The binder, an antibody Fv, covers a patch of helices, loops and strands on a bacterial DUF2249 domain-containing protein. This surface mixes charged side chains with prolines and aromatic rings.

Target sequence: MTTTSTKTTVDVRTIAPRDRHPLIFGTFSSLAQDEALLLINDHDPKPLYYQFQAEHGGEFSWEYLEEGPDVWRVRIGRVAACCS

Starting design: VH: DVQLQESGPSLVKPSQTLSLTCSVTGDYNDDNLFSWIRKFPGNRLEYMGYVLVSGSSGYNPSLKSRISITRDTSKNQYYLDLNSVTTEDTATYYCANLGYGYWGQGTLVTVSA VL: DIVLTQSPATLSVTPGNSVSLSCRASQSIKRRLHWYQQKSHESPRLLIKYASTLASGIPSRFSGSGSGTDFTLSINSVETEDFGMYFCQQDFSQLSTFGGGTKLEIK

Here is the predicted structure of the unmutated complex.
Amino acid sequence: MTTTSTKTTVDVRTIAPRDRHPLIFGTFSSLAQDEALLLINDHDPKPLYYQFQAEHGGEFSWEYLEEGPDVWRVRIGRVAACCS
Amino acid sequence: DVQLQESGPSLVKPSQTLSLTCSVTGDYNDDNLFSWIRKFPGNRLEYMGYVLVSGSSGYNPSLKSRISITRDTSKNQYYLDLNSVTTEDTATYYCANLGYGYWGQGTLVTVSA
Amino acid sequence: DIVLTQSPATLSVTPGNSVSLSCRASQSIKRRLHWYQQKSHESPRLLIKYASTLASGIPSRFSGSGSGTDFTLSINSVETEDFGMYFCQQDFSQLSTFGGGTKLEIK
């Protein structure tokens, strides 16, 4: 599967935890088809992943680029509609 | 710091619903995931399921028809309901935020006639 | 589901000696393996996260190694407060699982 191009980087490590999800989802909503954001986080964003599954199931991609322990990098893409 | 504390009955009769509350104090947000885990006699741990602050949940398939995990964000409380219990459900029940390694103190629930 | 198999089930040791505990996963879980200690009447205490990272406040005599399917918890120079149950836990899958545990007891 072709990876989507990273359009922007969202580094939430200096952002208060309560503000992180709104920023990430706001950025995701601004992505065009086949665009992605690079999330940089200080912990495993598994709760975020499950929220994406619940709210955007089938409409996003999720690729860990770095899996801690101190820095977590995830590429979150907007999934293109499949033609076939 | 986040603190978790379980509360609920210590004795439940077979066929009844086991209902427990996890009270959470401290800072929390939408990126928290709260789990219920139980420890059987003989020291076996079983992951039961989770709920997100957003309300989405996931359950262990072995319990899927009997379990419900919910939350009330205004009270910062998370709930476990386990229906149709048997003596095999006797265990110490924990709520936890495993991402941060936080566990409640646990509450022993005995299912007995 | 991912099965974690811990061995041995029981390990008897004289304080001052070193031990290693094994956890094996039924499929690769990369480094998403965590170790807990649980003493009688206490909640589980996180020791090692992500195979090898020492959790905050945990003595340096504890260490972890491994990736993929084979993982080891090592305790250098066991102390009397170290006796109890040790569990491995994976969070690679959506629903976590635990190993069956290793009881560390005084010889």

Every structure here is modelled, and every effect on binding is a computational judgement of the modelled interface, not a measurement. Binder residues carry H: for the heavy chain or L: for the light chain, numbered sequentially along each, while target residues have no prefix. Each round is compared with the parent sequence, the best design up to that point.

Q: H:D31 in CDR-H1 lies against H21 and hydrogen-bonds to H43, while H:Y50 in CDR-H2 rests on the target's Y50. Is the variant with H:D31N and H:Y50K affinity-enhancing, affinity-reducing or neutral?

A: Strongly affinity-reducing, by prediction, and the model cannot place it reliably. Losing an acid beside the histidines could be responsible, as could trading an aromatic ring for a flexible, charged lysine.

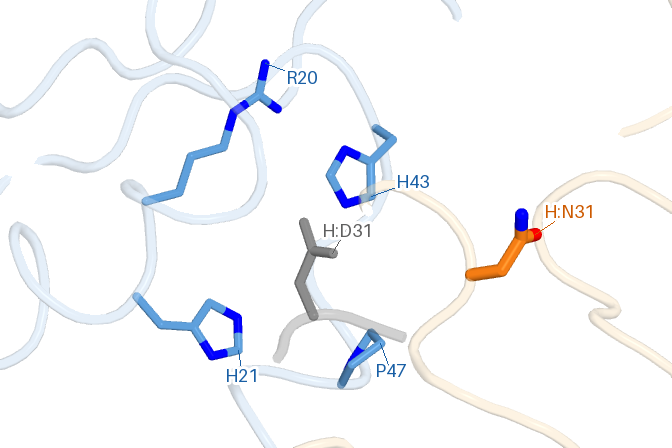
H:D31N near R20, H21, H43 and P47, with the old side chain gray, the new one orange and target residues blue. These views use one predicted model apiece and draw its polar contacts as dashes; the text goes by what most predictions agree on, which may be fewer bonds.

Q: H:D30 in CDR-H1 touches H21, and H:Y50 meets the target's Y50. Are H:D30N and H:Y50F expected to increase affinity?

A: No; no change is expected, so the parent sequence stays. H:N30 lies against R20, and H:F50 keeps the contact with Y50. This suggests that the ring at H:50 matters more than its hydroxyl.

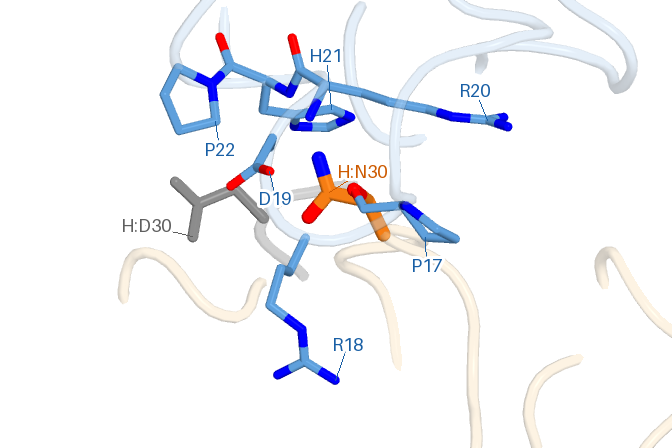
H:D30N beside the target stretch from P17 to P22.

Q: L:R32 in CDR-L1 forms salt bridges with D44 and E67 and leans on Y64 and W72. Is L:R32I, together with H:D30Q at the H21 contact, worth pursuing for binding?

A: No, it is predicted to bind far worse, and no dependable arrangement emerges. Isoleucine cannot pair with the target's acids, which is a likely cause, although the glutamine may contribute.

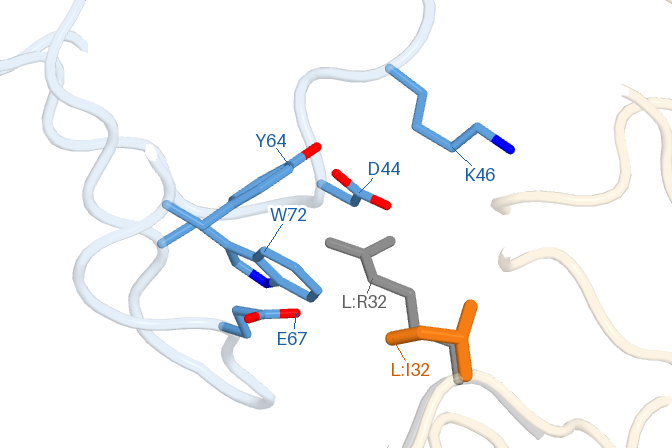
L:R32I with D44, K46, Y64, E67 and W72.

Q: H:S56 in CDR-H2 only grazes A54, and H:G99 in CDR-H3 has no lasting contact. How do H:S56N and H:G99M affect recognition of the target?

A: Predicted recognition improves, and this becomes the parent sequence. H:N56 settles against A54, and H:M99 reaches H43, D44 and P47. H:S54 also meets Q51, while L:T53 leaves P69. The larger side chains probably fill unused space, though their separate contributions are unknown.

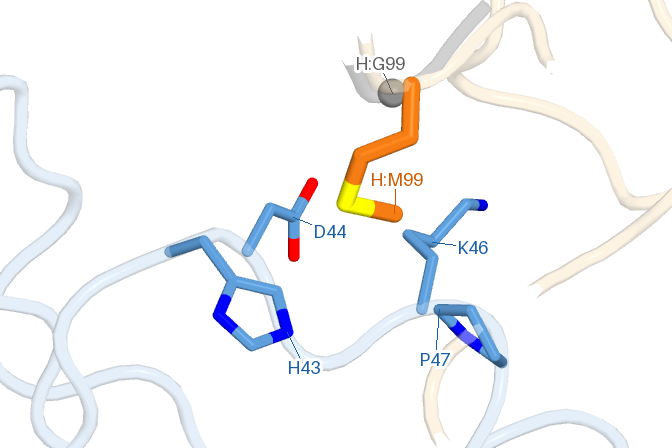
H:G99M with H43, D44, K46 and P47.

Q: H:L52 in CDR-H2 sits against P47, Y50 and Q51, H:Y100 in CDR-H3 brushes H43, and L:R32 pairs with D44 and E67 beside W72. Does a variant with H:L52R, H:Y100F and L:R32K bind less well than the parent sequence?

A: Yes, far less well in the prediction, with its position left uncertain. Arginine may be too long and polar for the leucine's site. Lysine keeps the charge at L:32 but lacks arginine's flat, hydrogen-bonding head. No single replacement can be blamed.

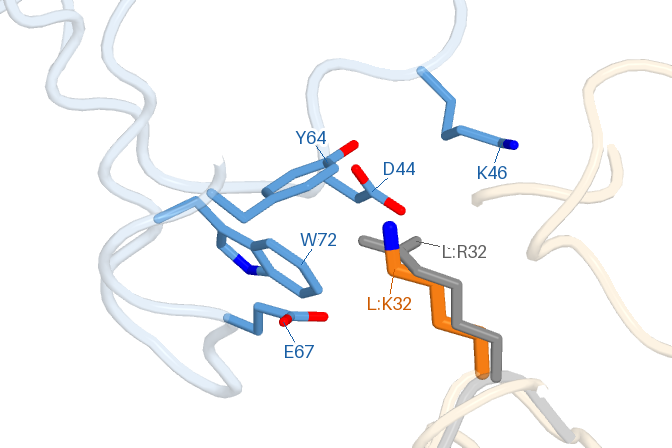
L:R32K with D44, K46, Y64, E67 and W72.

Q: H:D31 hydrogen-bonds to H21 and H43, and H:S54 in CDR-H2 touches Q51. If a variant with H:D31I and H:S54T were built, would it beat the parent sequence?

A: Probably not; it is expected to fall short. H:I31 has no stable contact, H:T54 only skims Q51, and H:N29 loses P17. Isoleucine offers the histidines no polar partner, which plausibly explains part of the decline.

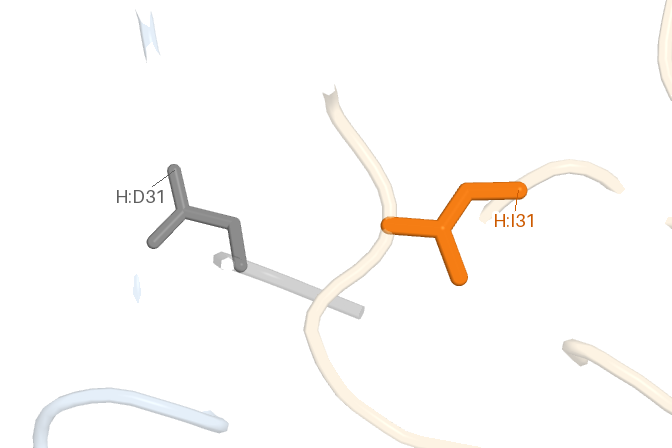
H:D31I, with no target residue close enough to be drawn.

Q: H:D30 lies against R18 and H21, and H:Y100 is at the fringe of H43. How should the variant with H:D30E and H:Y100D be classified?

A: Neutral, as computed, and it is not kept. H:E30 still touches H21, H:D100 has no regular partner, and H:M99 loses H43. Position H:30 seems to accept a longer acid, and the tyrosine's faint contact appears dispensable.

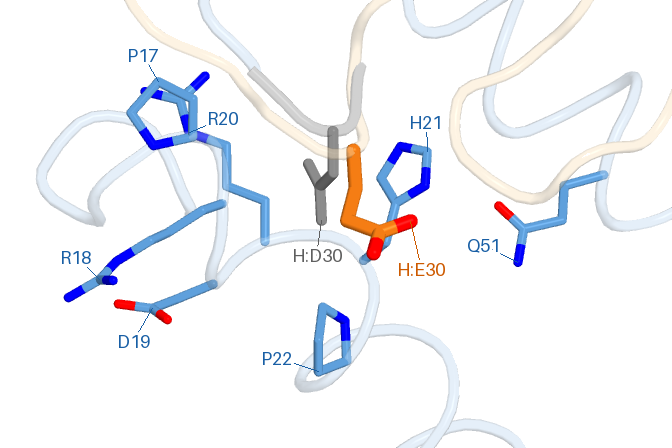
H:D30E with the stretch from P17 to P22 and with Q51.

Q: H:M99 contacts H43, D44 and P47, and L:Y50 in CDR-L2 rests on W72. Should H:M99W with L:Y50V raise affinity?

A: No; a large decrease is expected. H:W99 retains H43 and D44 but exchanges P47 for W72, which L:V50 also touches. L:R32 ends up near the similarly charged K46. The rigid tryptophan may fit less well than methionine, or valine may be a poor substitute for the ring.

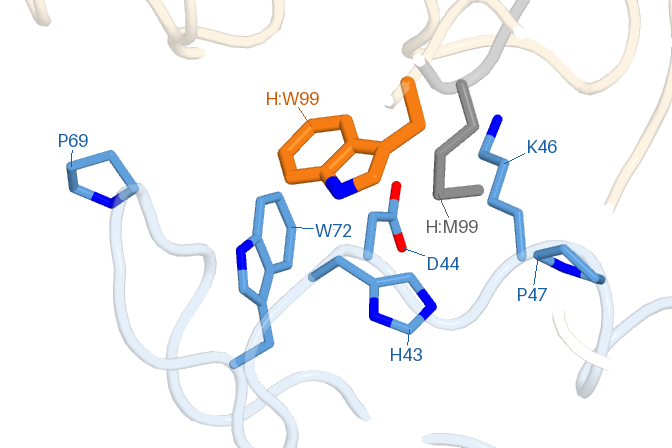
H:M99W with H43, D44, K46, P47, P69 and W72.

Q: H:G58 in CDR-H2 and L:L95 in CDR-L3 make no consistent contact, and H:Y100 just reaches H43. Is the combination of H:G58R, H:Y100F and L:L95P worth pursuing?

A: Yes, it is predicted to bind better and becomes the parent sequence. H:R58 hydrogen-bonds to Q53, H:F100 lies against H43, and L:P95 stays off the target. L:Y50 gains D44, and L:Q94 gains a hydrogen bond to the target's Y50.

In exchange, H:M99 loses H43, L:D91 and L:F92 lose backbone hydrogen bonds with K46, and L:R32 sits near K46's positive charge. The new contacts may outweigh these costs, and proline may stiffen its loop, but the credit cannot be divided.

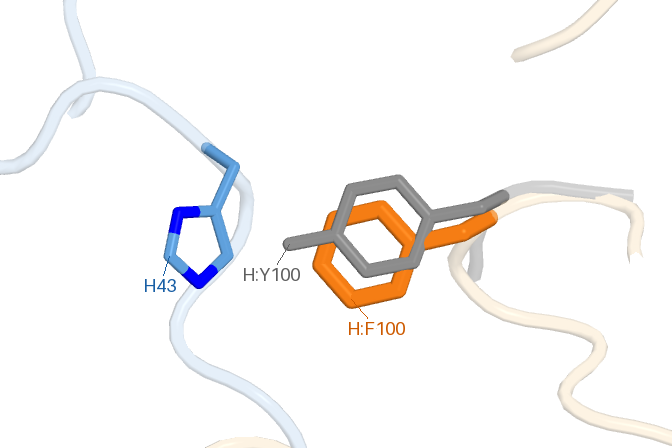
H:Y100F beside H43.

Q: H:V53 in CDR-H2 has no settled contact, and L:F92 in CDR-L3 brushes K46. What do H:V53Y and L:F92V do to recognition?

A: Modelled recognition looks essentially the same, so neither is adopted here. H:Y53 finds no partner, and L:V92 remains marginal to K46. Both side chains seem too peripheral for their size to matter much in this pairing.

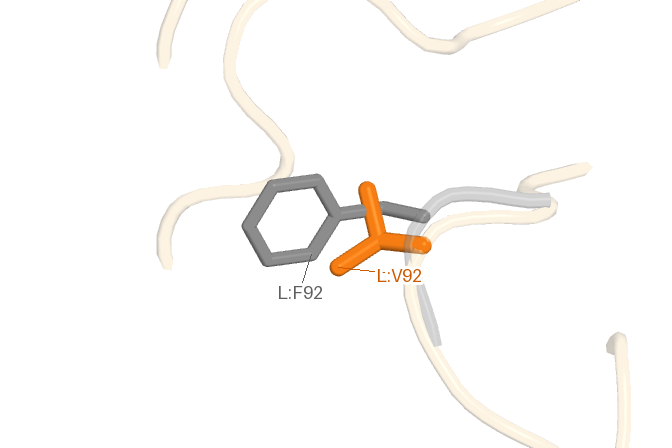
L:F92V, with no target residue near enough to be shown.

Q: L:S96 in CDR-L3, like H:V53, does not engage the target, while L:F92 skims K46. Does combining H:V53Y, L:F92V and L:S96T weaken binding?

A: No, it is predicted to bind about as well, and the parent sequence stands. The contacts at H:53 and L:92 are unchanged, and L:T96 stays clear of the target. L:D91 moves near the similarly charged D44 without evident cost. Threonine's extra methyl group apparently makes little difference.

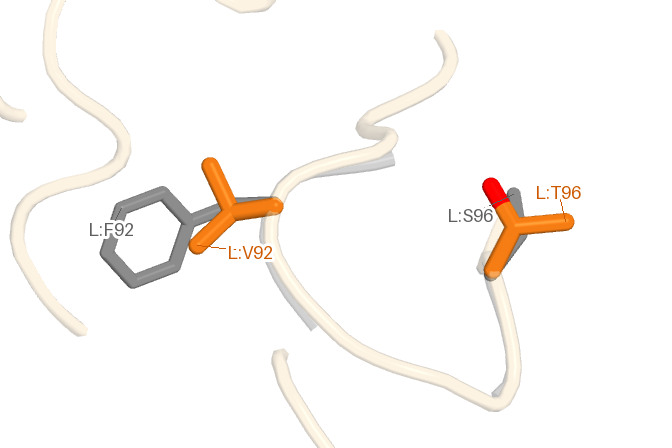
L:F92V and L:S96T, with no target residue close enough to be drawn.

Q: H:D30 touches R18 and H21, H:D31 hydrogen-bonds to H21 and H43, and H:L52 rests on P47, Y50 and Q51. Would a variant with H:D30G, H:D31N and H:L52S outperform the parent sequence?

A: Probably not; it is predicted to fall far short, and it docks differently. H:G30 grazes L23, H:N31 grazes T8 and L23, and H:S52 touches T8 and hydrogen-bonds to the K7 backbone. Removing the acids and the leucine's hydrophobic bulk probably leaves too little to hold the original site.

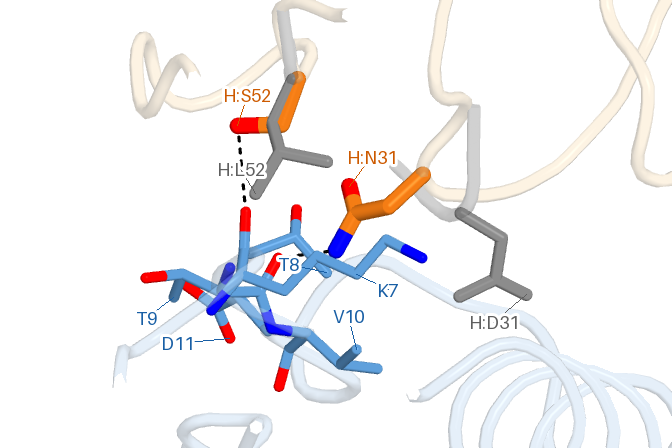
H:D31N and H:L52S with the target stretch from K7 to D11.

Q: H:D31 bonds to H21 and H43, H:L33 in CDR-H1 covers P47 and Y50, and H:S54 meets Q51. Do H:D31L, H:L33D and H:S54K together enhance affinity, reduce it or leave it alone?

A: They greatly reduce predicted affinity, and the model settles on no trustworthy complex. A hydrophobic residue now faces the histidines and an acid faces the proline and tyrosine, a likely mismatch in both places. The lysine's role is unclear.

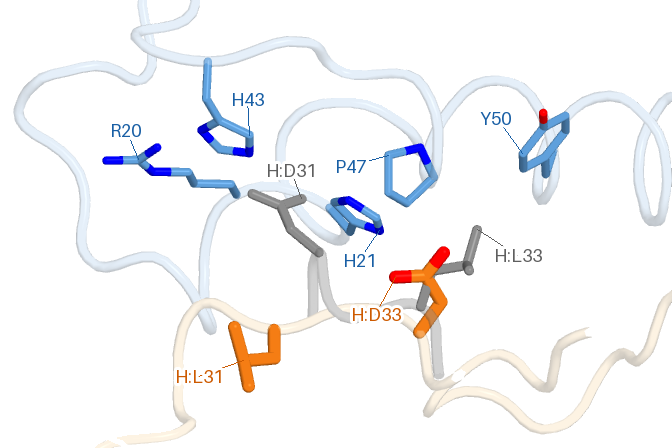
H:D31L and H:L33D with R20, H21, H43, P47 and Y50.

Q: H:Y28 in CDR-H1 lies against R18, and H:V53 has no persistent contact. Are H:Y28F and H:V53Y expected to increase affinity?

A: Yes, an increase is expected, and this becomes the parent sequence. Neither new ring holds on to the target. H:D31 loses its hydrogen bond to H21, H:L33 leaves P47, and L:K30 loses its salt bridge with E67, so these contact changes do not explain the gain. The earlier neutral variants with H:V53Y hint at a role for H:Y28F, but both also carried L:F92V.

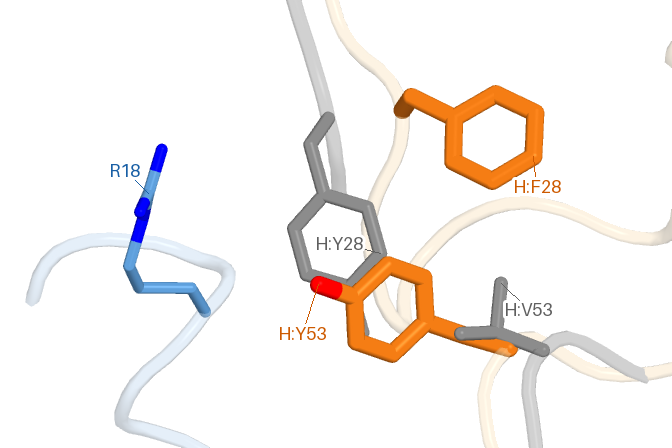
H:Y28F and H:V53Y, shown with R18.

Q: H:D31 now forms a salt bridge with R20 and a hydrogen bond to H43, H:L33 rests on Y50, and L:D91 in CDR-L3 skims K46 and Y50. Is a variant with H:D31G, H:L33N and L:D91G worth pursuing?

A: No, its predicted binding is far worse, and it adopts another orientation. H:G31 only brushes H43, D44 and P47, H:N33 lands on W72, and L:G91 grazes P69 and D70. Losing both a charged anchor and a hydrophobic contact could account for the shift.

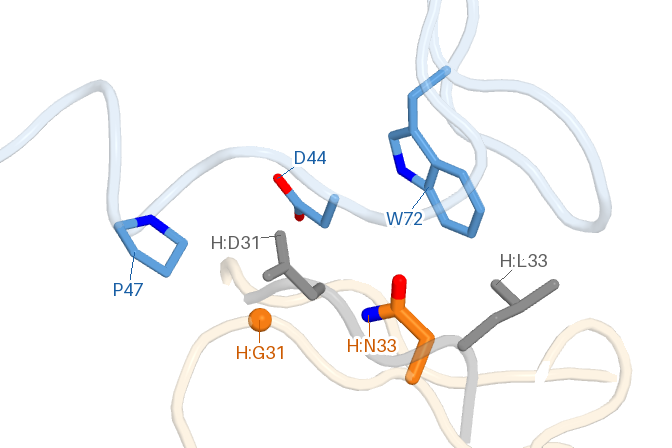
H:D31G and H:L33N with D44, P47 and W72.

Q: H:D30 touches H21, while L:R32, close to K46, pairs with D44 and E67 and hydrogen-bonds to Y64. How is recognition affected by H:D30N with L:R32G?

A: Recognition suffers badly in the model. H:N30 lies against R18 and hydrogen-bonds to its backbone, but L:G32 holds nothing, and H:D31 no longer rests against H43. Since H:D30N was tolerated in an earlier variant, the missing arginine is the likelier cause.

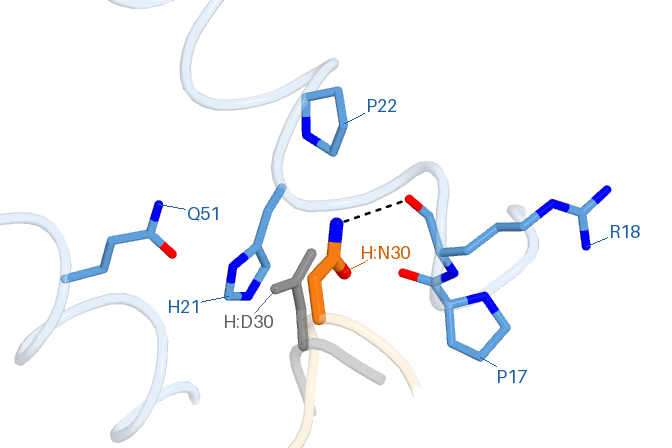
H:D30N with P17, R18, H21, P22 and Q51.

Q: H:D31 engages R20 and H43, and L:Y50 hydrogen-bonds to D44 and leans on W72. Does the variant with H:D31Y and L:Y50V bind less well than the parent sequence?

A: Yes, much less well by prediction. H:Y31 touches H43 without the salt bridge or hydrogen bond, and L:V50 scarcely reaches E67 and W72. New contacts elsewhere with P17, P47 and K46 come with losses at Q51 and Y64. Each replacement removes polar bonding, so either could be responsible.

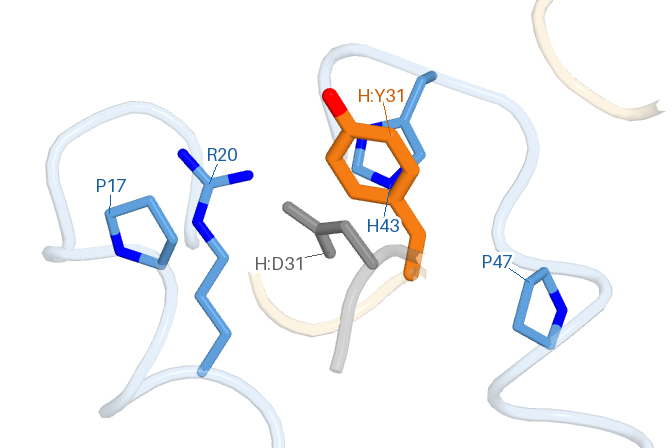
H:D31Y with P17, R20, H43 and P47.

The best design overall comes from round 14. It carries H:Y28F, H:V53Y, H:S56N, H:G58R, H:G99M, H:Y100F and L:L95P, has a confidently modelled interface, and is predicted to bind far better than the start.

Final design: VH: DVQLQESGPSLVKPSQTLSLTCSVTGDFNDDNLFSWIRKFPGNRLEYMGYVLYSGNSRYNPSLKSRISITRDTSKNQYYLDLNSVTTEDTATYYCANLMFGYWGQGTLVTVSA VL: DIVLTQSPATLSVTPGNSVSLSCRASQSIKRRLHWYQQKSHESPRLLIKYASTLASGIPSRFSGSGSGTDFTLSINSVETEDFGMYFCQQDFSQPSTFGGGTKLEIK

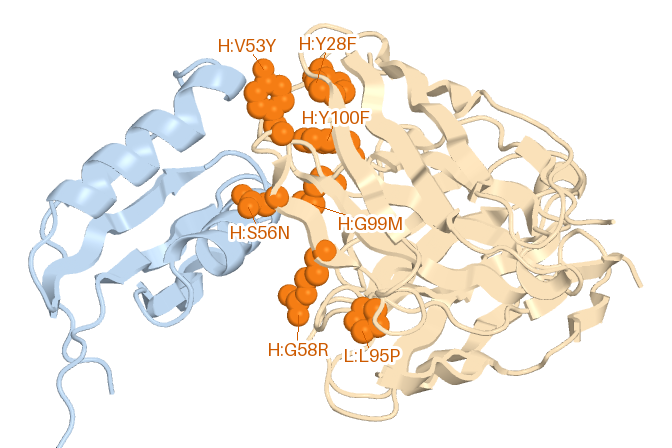
The whole final complex, with the target pale blue, the binder pale orange and side chains that differ from the start as orange spheres.

Q: What does this target want from a binder?

A: The predictions favor oppositely charged anchors: aspartate at H:31 facing R20 and H43, and arginine at L:32 facing D44 and E67. Every variant replacing either fares worse, even with asparagine or lysine, although other replacements always accompany them.

They also favor hydrophobic cover for the helix bearing P47 and Y50, supplied by leucines at H:33 and H:52, an aromatic ring at H:50 and methionine at H:99. Tyrosine at L:50 suits D44 and W72. Around this core, the improved designs add phenylalanine at H:100 against H43, asparagine at H:56 touching A54 and hydrogen-bonding to E55, and arginine at H:58 reaching Q53. H:30, L:92 and L:96 appear to allow some variation.

The predictions argue against removing the charged anchors, putting charged or small polar residues into the hydrophobic contacts, and combining tryptophan at H:99 with valine at L:50.